Researcher: How does a nanobody grip a site on ribosomal protein eL22-like 1 where greasy side chains lie among acidic and amide groups, mostly on loops? It has to cover the former without stranding the latter away from water.

The target sequence is MAPQKDKKPKKSTWRFHLDLTHPVEDGIFDSGNFEQFLREKVKVNGKTGNLGNVVHIERLKNKITVVSEKQFSKRYLKYLTKKYLKKNNLRDWLRVVASDKETYELRYFQISQDEDGSESED

The starting nanobody is EVQLVESGGGLVQTGGSLRLSCTASGSLSDFLVMGWYRQVPGTQYELVAGIFLSGSTFYEDSVKGRFTISRDNAKNTLYLQMNSLKPEDTGMYYCAGYNSITRRNSWGQGTQVTVSS

Computed backbone of the complex, before any changes:
């Protein structure tokens, strides 16, 4: 049995990605508007609109990268993304899908058994 | 407000074909994406097929090769050609469109498709 070190996380930087390629190329999704939404809605110390040196949001091509110097969960990024989709009436067309451990992707809606399994919105 | 009206549903035998039509009260070019949804009562809506203004299409896996979505912008009409129909295709079929300028969805009232075994 291989030993695993049970140590407290010392991670000082959290990095997550959103791949918006398909919906942006199809014209249904405005990545610049979404980037602005994220800048306005991400909370730092319980307050929105105050990213400062703590949260960096970068857009390269049709991918957005969020880098945080404070604890920032992948699920929080999913939550904000779903909120944006709902605000823009895109929930009927797009869903947020994990493509790897640090990345979400927007895909067109497809019926799946798992869609309701991790409801933690609201 | 653009209205969408579906037609072409009906009763058909397994293996049969139907063509659904969805006529818009305005221009289809106002919709960046249009699609067909279906629902069996007591279940969730299922996106069956979609078509973008660019002409790109997508399909639910269970209908690939059997269903074809298309549109005729001159007639403001979206079509769904359904071939090789199965009993599990039974449901109420809805036309929908997303206008990216107004950020509004339009939905039709539905047309019933019943596939008898």
């Amino acid at each position: 049995m291989a030993p695993q070190k049970d140590k407290k996380p010392k991670k000082s930087t959290w990095r997550f990605h959103l791949d918006l390629t398909h919906p942006v190329e199809d014209g249904i999704f405005d990545s610049g508007n979404f980037e602005q939404f994220l800048r306005e809605k991400v909370k730092v110390n319980g307050k929105t609109g105050n990213l400062g040196n703590v949260v960096h949001i970068e857009r390269l091509k049709n991918k957005i990268t969020v880098v945080s110097e404070k604890q920032f969960s992948k699920r929080y990024l999913k939550y904000l993304t779903k909120k944006y989709l709902k605000k823009n009436n895109l929930r009927d067309w797009l869903r947020v899908v994990a493509s790897d451990k640090e990345t979400y992707e927007l895909r067109y809606f497809q019926i799946s058994q798992d869609e309701d399994g991790s409801e933690s919105e609201d | 407000e653009v209205q969408l009206v579906e037609s072409g549903g009906g009763l058909v035998q397994t293996g049969g074909s139907l063509r659904l039509s969805c006529t818009a009260s305005g221009s289809l070019s106002d919709f960046l994406v249009m699609g067909w949804y279906r629902q069996v009562p007591g279940t969730q809506y299922e996106l069956v097929a979609g078509i973008f203004l660019s002409g790109s299409t997508f399909y639910e896996d269970s209908v690939k090769g059997r269903f074809t979505i298309s549109r005729d912008n001159a007639k403001n009409t979206l079509y769904l050609q359904m071939n090789s129909l199965k009993p599990e295709d039974t449901g109420m079929y809805y036309c929908a469109g997303y206008n990216s300028i107004t950020r509004r969805n339009s939905w039709g009232q539905g047309t019933q498709v019943t596939v008898s075994s």

Modeller: All structures and binding effects here are computed predictions, not laboratory measurements. Numbering runs sequentially along each chain, not by an antibody scheme.

At the start, binder V33, A96 and Y98 gather around target W93, while binder F52, F58 and L47 cover target Y108 and F109 between them. Binder Y37, Y98, R103 and N105 supply hydrogen bonds along the target stretch from N88 to W93.

Researcher: Round one pairs G35→P in CDR1 with Y98→W in CDR3. Is binding better or worse?

Modeller: Worse, by prediction, so the starting design stays. G35 grazes target W93, while Y98 lies against target I28, N89, L90 and W93 and hydrogen-bonds to the N88 backbone. The variant has no reliable pose. Proline may distort the strand, or tryptophan may be too bulky.

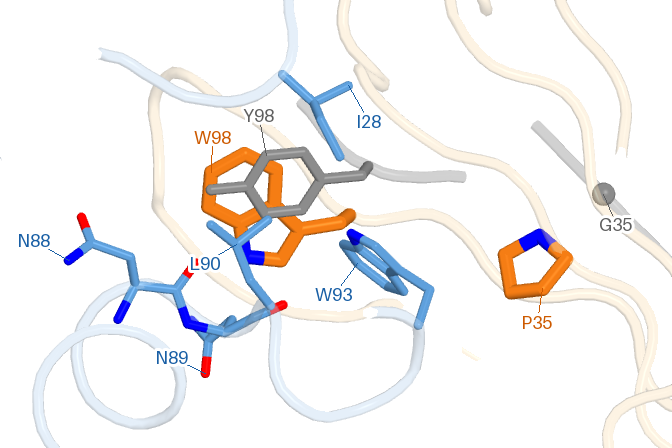
Y98→W and G35→P near target I28, N88 and W93, with old side chains gray, new ones orange and target residues blue. In every panel, a dashed line is a polar contact in that particular model; a bond that most other predictions lack is treated as absent in the text.

Researcher: Give me a call on L32→P with V33→I, both in CDR1: keep, cut or indifferent?

Modeller: Keep; predicted binding improves, making this the best design so far. Position 32 loses target G27 but retains I28. Valine at 33 touches only target W93, whereas isoleucine also reaches I28 and Y108, so its extra carbon may fill a hydrophobic gap. Binder S100 gains a hydrogen bond to the target G27 backbone, and binder R103 gains polar links to target D30 and N33. Neither mutation can take sole credit.

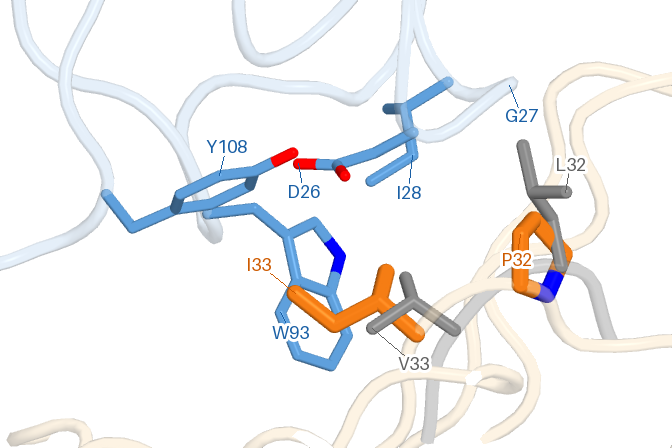
V33→I and L32→P beside target G27, I28, W93 and Y108.

Researcher: Is F52→K with F58→V, in CDR2, favourable or unfavourable?

Modeller: Neither; it looks neutral in the model and is not kept. Lysine retains the contacts with target D26 and Y108 and adds a salt bridge to D26. Valine loses target Y108 and only grazes F109. A gain and a loss may cancel.

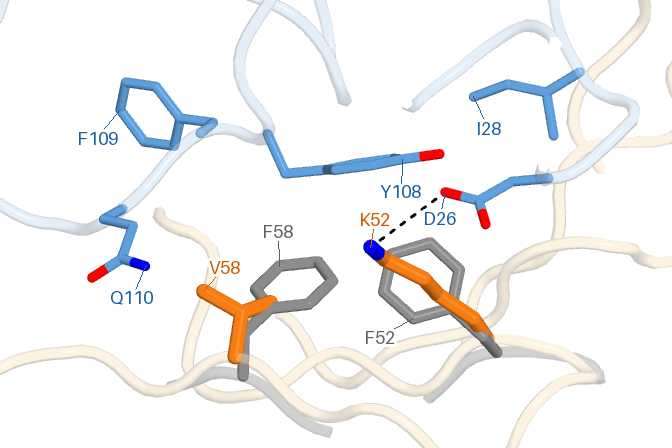
F52→K and F58→V near target D26, Y108 and F109.

Researcher: If the binder carries N105→H in CDR3, does binding get stronger?

Modeller: No, it is predicted to weaken sharply. N105 hydrogen-bonds to target D92, W93 and the N89 backbone, and with histidine no dependable pose emerges. The ring probably cannot match the small amide's geometry.

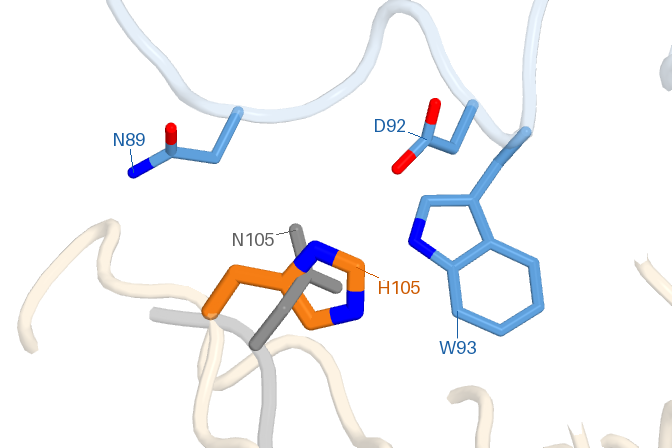
N105→H with target N89, D92 and W93.

Researcher: What do I33→T in CDR1 and S100→N in CDR3 do to affinity?

Modeller: They leave predicted affinity about unchanged, and neither is kept. Threonine holds target I28 and W93 but loses Y108, while asparagine preserves the bond to the target G27 backbone. New contacts from binder S54 and S56 to target D26 may offset lost packing.

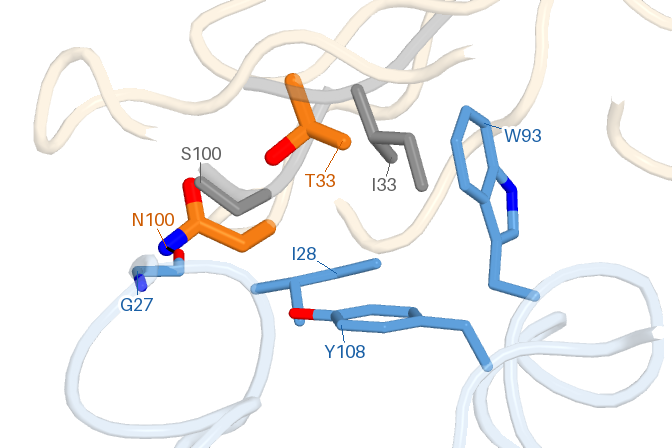
I33→T and S100→N near target G27, I28, W93 and Y108.

Researcher: Would swapping in F52→P, in CDR2, improve our hit?

Modeller: Yes, it is a predicted improvement and carries forward. Proline stays against target D26 but gives up phenylalanine's contact with Y108. Binder S54 gains a hydrogen bond to target D26, and binder E60 meets target F109. The compact, rigid residue may help its neighbours settle against the target.

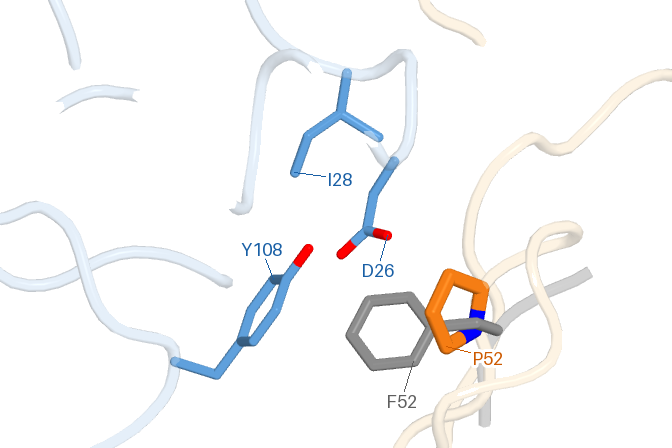
F52→P beside target D26, I28 and Y108.

Researcher: Does I33→R in CDR1 bind better or worse than the best design so far?

Modeller: Far worse in the prediction. Isoleucine nestles among target I28, W93 and Y108, and the arginine variant cannot be placed reliably. Burying a long, charged side chain there is probably costly.

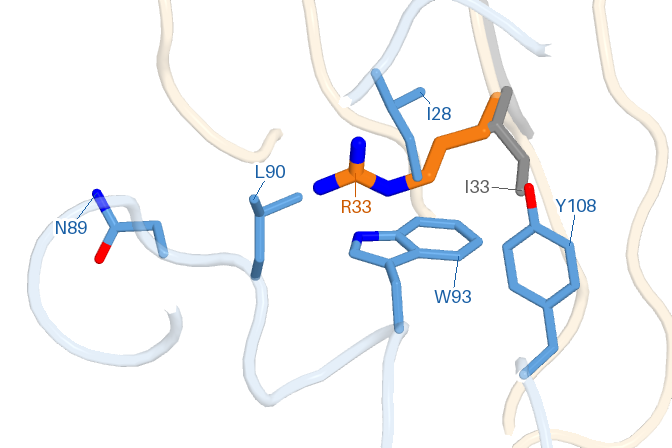
I33→R laid onto the earlier design's pose, near target I28, W93 and Y108.

Researcher: Keep, cut or indifferent on Y98→L in CDR3?

Modeller: Cut; modelled binding worsens. Leucine only brushes target N89, L90 and W93, losing tyrosine's contact with I28 and its bond to the N88 backbone. Binder S100 and R103 also let go of target G27 and N88, respectively. The position seems to need tyrosine's reach, and perhaps its hydroxyl.

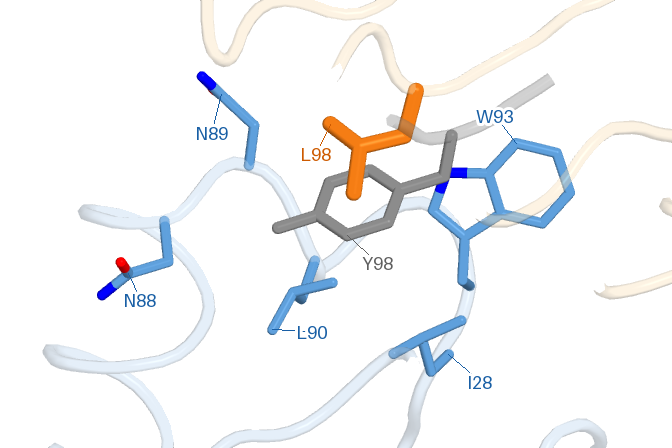
Y98→L among target I28, N88, N89, L90 and W93.

Researcher: Is I33→R favourable or unfavourable when paired with R104→L in CDR3?

Modeller: Strongly unfavourable, as computed. I33's packing against target I28, W93 and Y108 gives way to an uncertain pose. R104 only skims target N89, and since I33→R alone does similar harm, this round says little about leucine.

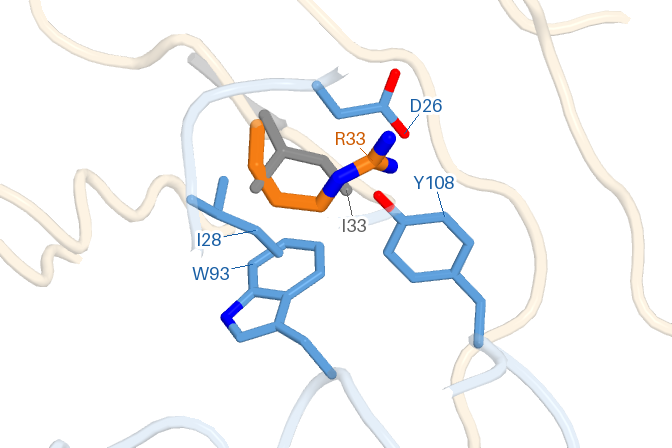
I33→R overlaid on the earlier design's pose, with target D26, I28, W93 and Y108.

Researcher: With S29→L and P32→L in CDR1, does binding get stronger?

Modeller: Yes, it is expected to, and both carry forward. Position 29 has no steady target contact either way, and the restored L32 touches target I28 but loses proline's contact with G27. Binder S56 replaces S54 in bonding to target D26, while binder Y98 loses target I28 and binder S100 loses target G27. These contacts do not explain the gain.

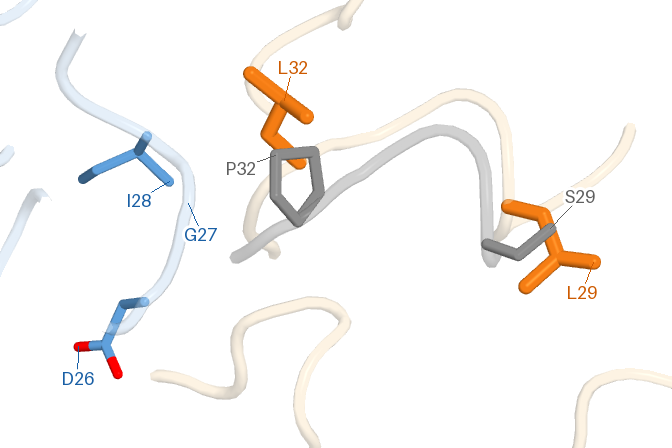
P32→L and S29→L with target D26, G27 and I28.

Researcher: Tell me what N99→E and I101→V, in CDR3, do to affinity.

Modeller: Computed affinity stays about level, so they are set aside. Neither position steadily touches the target before or after, though binder W107 loses contact with target D92.

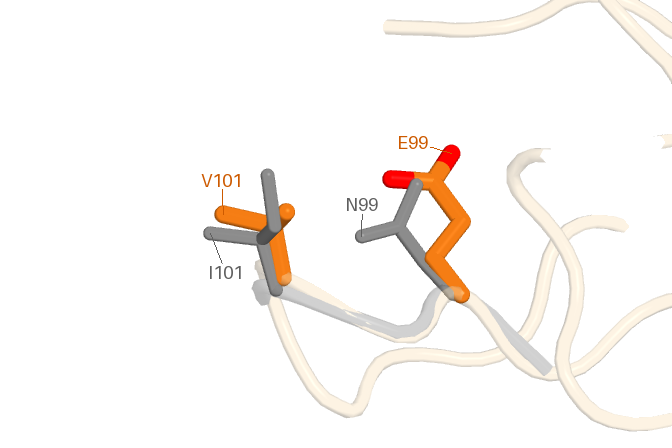
N99→E and I101→V, with no target residue close enough to draw.

Researcher: Would N99→E with S100→R, in the same loop, be an improvement?

Modeller: No, the model makes it a lateral change. Old and new side chains alike lack steady target contacts, so the added charges probably find no partner.

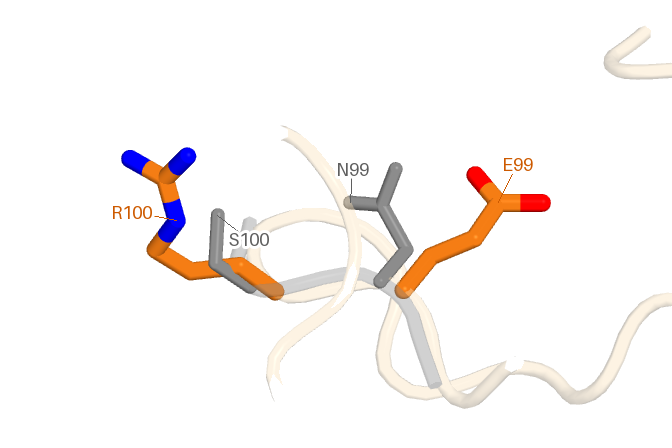
N99→E and S100→R, with no target residue in drawing range.

Researcher: Does R104→E in CDR3 leave binding better or worse?

Modeller: Neither; predicted binding is about equal, and arginine stays. Glutamate turns a glancing contact with target N89 into a hydrogen bond, while binder W107 loses target D92. The new bond may merely replace one with water.

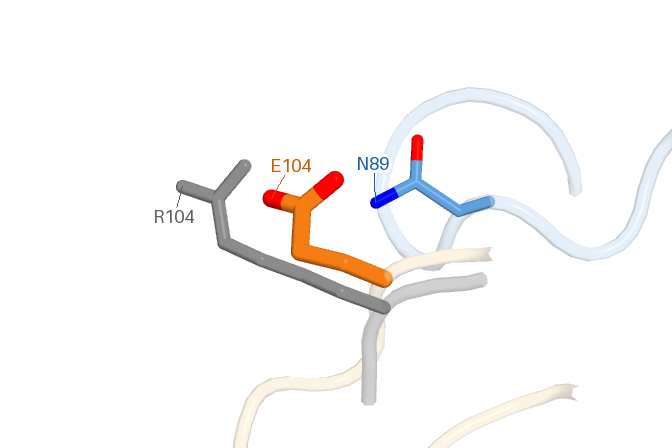
R104→E beside target N89.

Researcher: What is your call on S100→R with I101→V in CDR3?

Modeller: Indifferent; modelled binding is flat, and neither is adopted. Both positions lack a lasting hold on the target before and after, which may explain their tolerance.

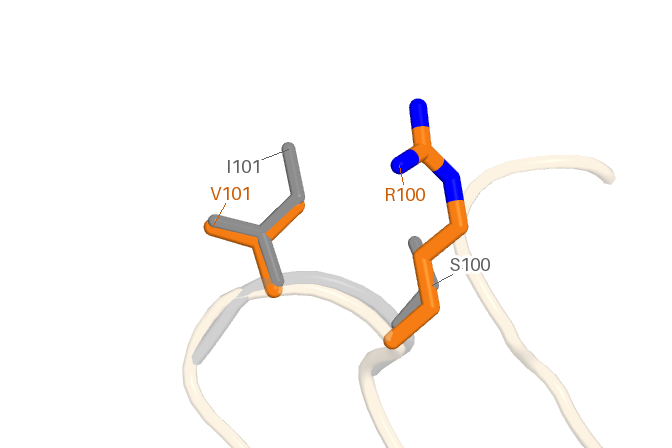
S100→R and I101→V, with no target residue near enough to show.

Researcher: Is F58→W in CDR2 with Y98→T in CDR3 favourable or unfavourable?

Modeller: Very unfavourable, by prediction. F58 covers target Y108 and F109, and Y98 engages target N88, N89, L90 and W93. The variant has no trustworthy pose. Threonine is probably too short, echoing leucine, but tryptophan may contribute too.

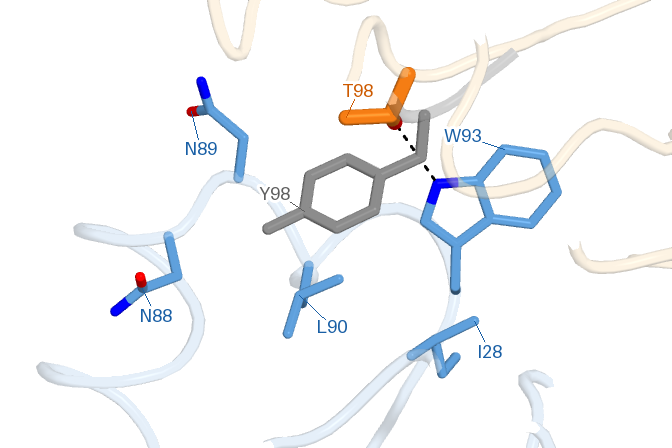
Y98→T near target N88, N89, L90 and W93.

Researcher: If CDR3 carries G97→Y and Y98→F, does binding strengthen?

Modeller: No, it is predicted to weaken greatly. Phenylalanine keeps target N89 and L90 and picks up I28, but loses W93 and, lacking a hydroxyl, the N88 backbone bond. Tyrosine at 97 only grazes target W93, as glycine does. The missing hydroxyl or the added bulk could be responsible.

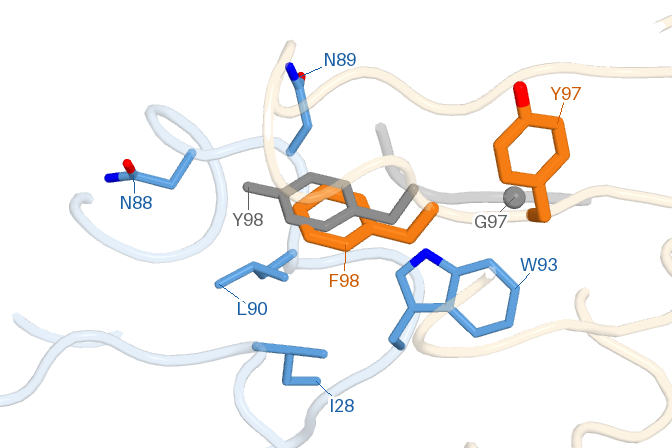
Y98→F and G97→Y among target I28, N88, N89, L90 and W93.

Researcher: What do L32→P in CDR1 and N105→Q in CDR3 do to affinity?

Modeller: They lower it in the model. Proline keeps target I28 and adds G27. Glutamine still bonds to target W93 and rests against it, but loses the N89 backbone. Its extra carbon may push the amide out of position, although this round does not isolate that effect.

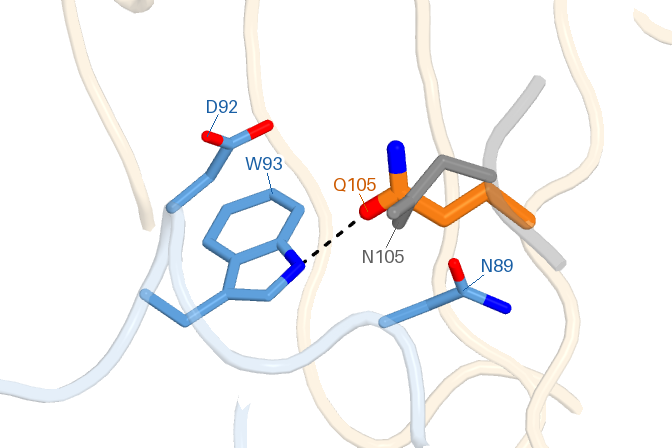
N105→Q with target N89, D92 and W93.

Researcher: Would I101→V alone, in CDR3, improve on the best design so far?

Modeller: No, it is a sideways step in predicted binding. Neither residue has a steady target contact, so trimming a carbon seems to matter little.

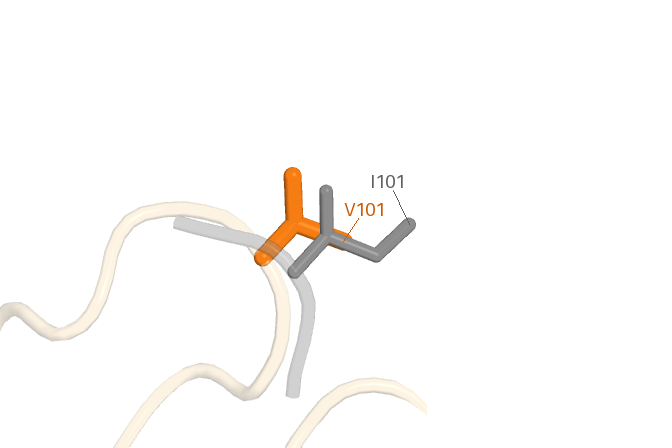
I101→V, with no target residue close enough to appear.

Researcher: Is binding better or worse with G35→A in CDR1 and R103→Q in CDR3?

Modeller: Far worse, as modelled. Alanine presses against target W93, which glycine only skims. Glutamine keeps the bond from its own backbone to target N89 and adds one to N88. However, binder L47 loses target W93 and binder F58 loses target F109. The added methyl may nudge the surfaces apart, or losing arginine's charge may matter.

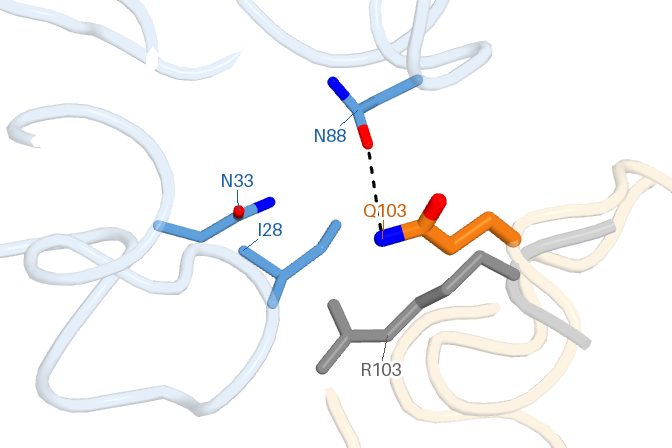
R103→Q near target I28, N33 and N88.

Researcher: Which design comes out best overall?

Modeller: The one carrying S29→L, V33→I and F52→P. It is predicted to bind far better than the start, with moderate confidence in its interface.

Its sequence is EVQLVESGGGLVQTGGSLRLSCTASGSLLDFLIMGWYRQVPGTQYELVAGIPLSGSTFYEDSVKGRFTISRDNAKNTLYLQMNSLKPEDTGMYYCAGYNSITRRNSWGQGTQVTVSS

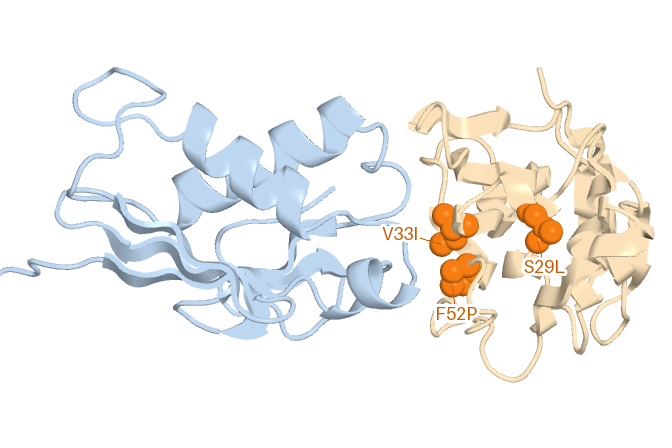
The whole final complex, with the target pale blue, the binder pale orange and side chains that differ from the start as orange spheres.

Researcher: So what does this target want from a binder?

Modeller: The predictions favour closely fitted hydrophobic cover over target I28, W93, Y108 and F109, supplied by binder L32, I33, L47, F58 and A96. Around it they favour hydrogen bonds to the target backbone: binder Y98 to target N88, binder N105 to target N89, and binder Y37 to target D92. Beside target D26 they prefer proline at binder position 52, with a nearby serine as a hydrogen-bond partner. Leucine at 29 accompanies a gain without steady contact, while positions 99 to 101 and 104 tolerate several changes without benefit.

They argue against arginine at 33, leucine at 98 and histidine at 105. Every other replacement of binder Y98 or N105, and every enlargement of binder G35 or G97, also fares worse, though only in paired mutations. The safest reading is to keep that tyrosine, that asparagine and both glycines, and not to assume that an extra hydrogen bond improves predicted binding.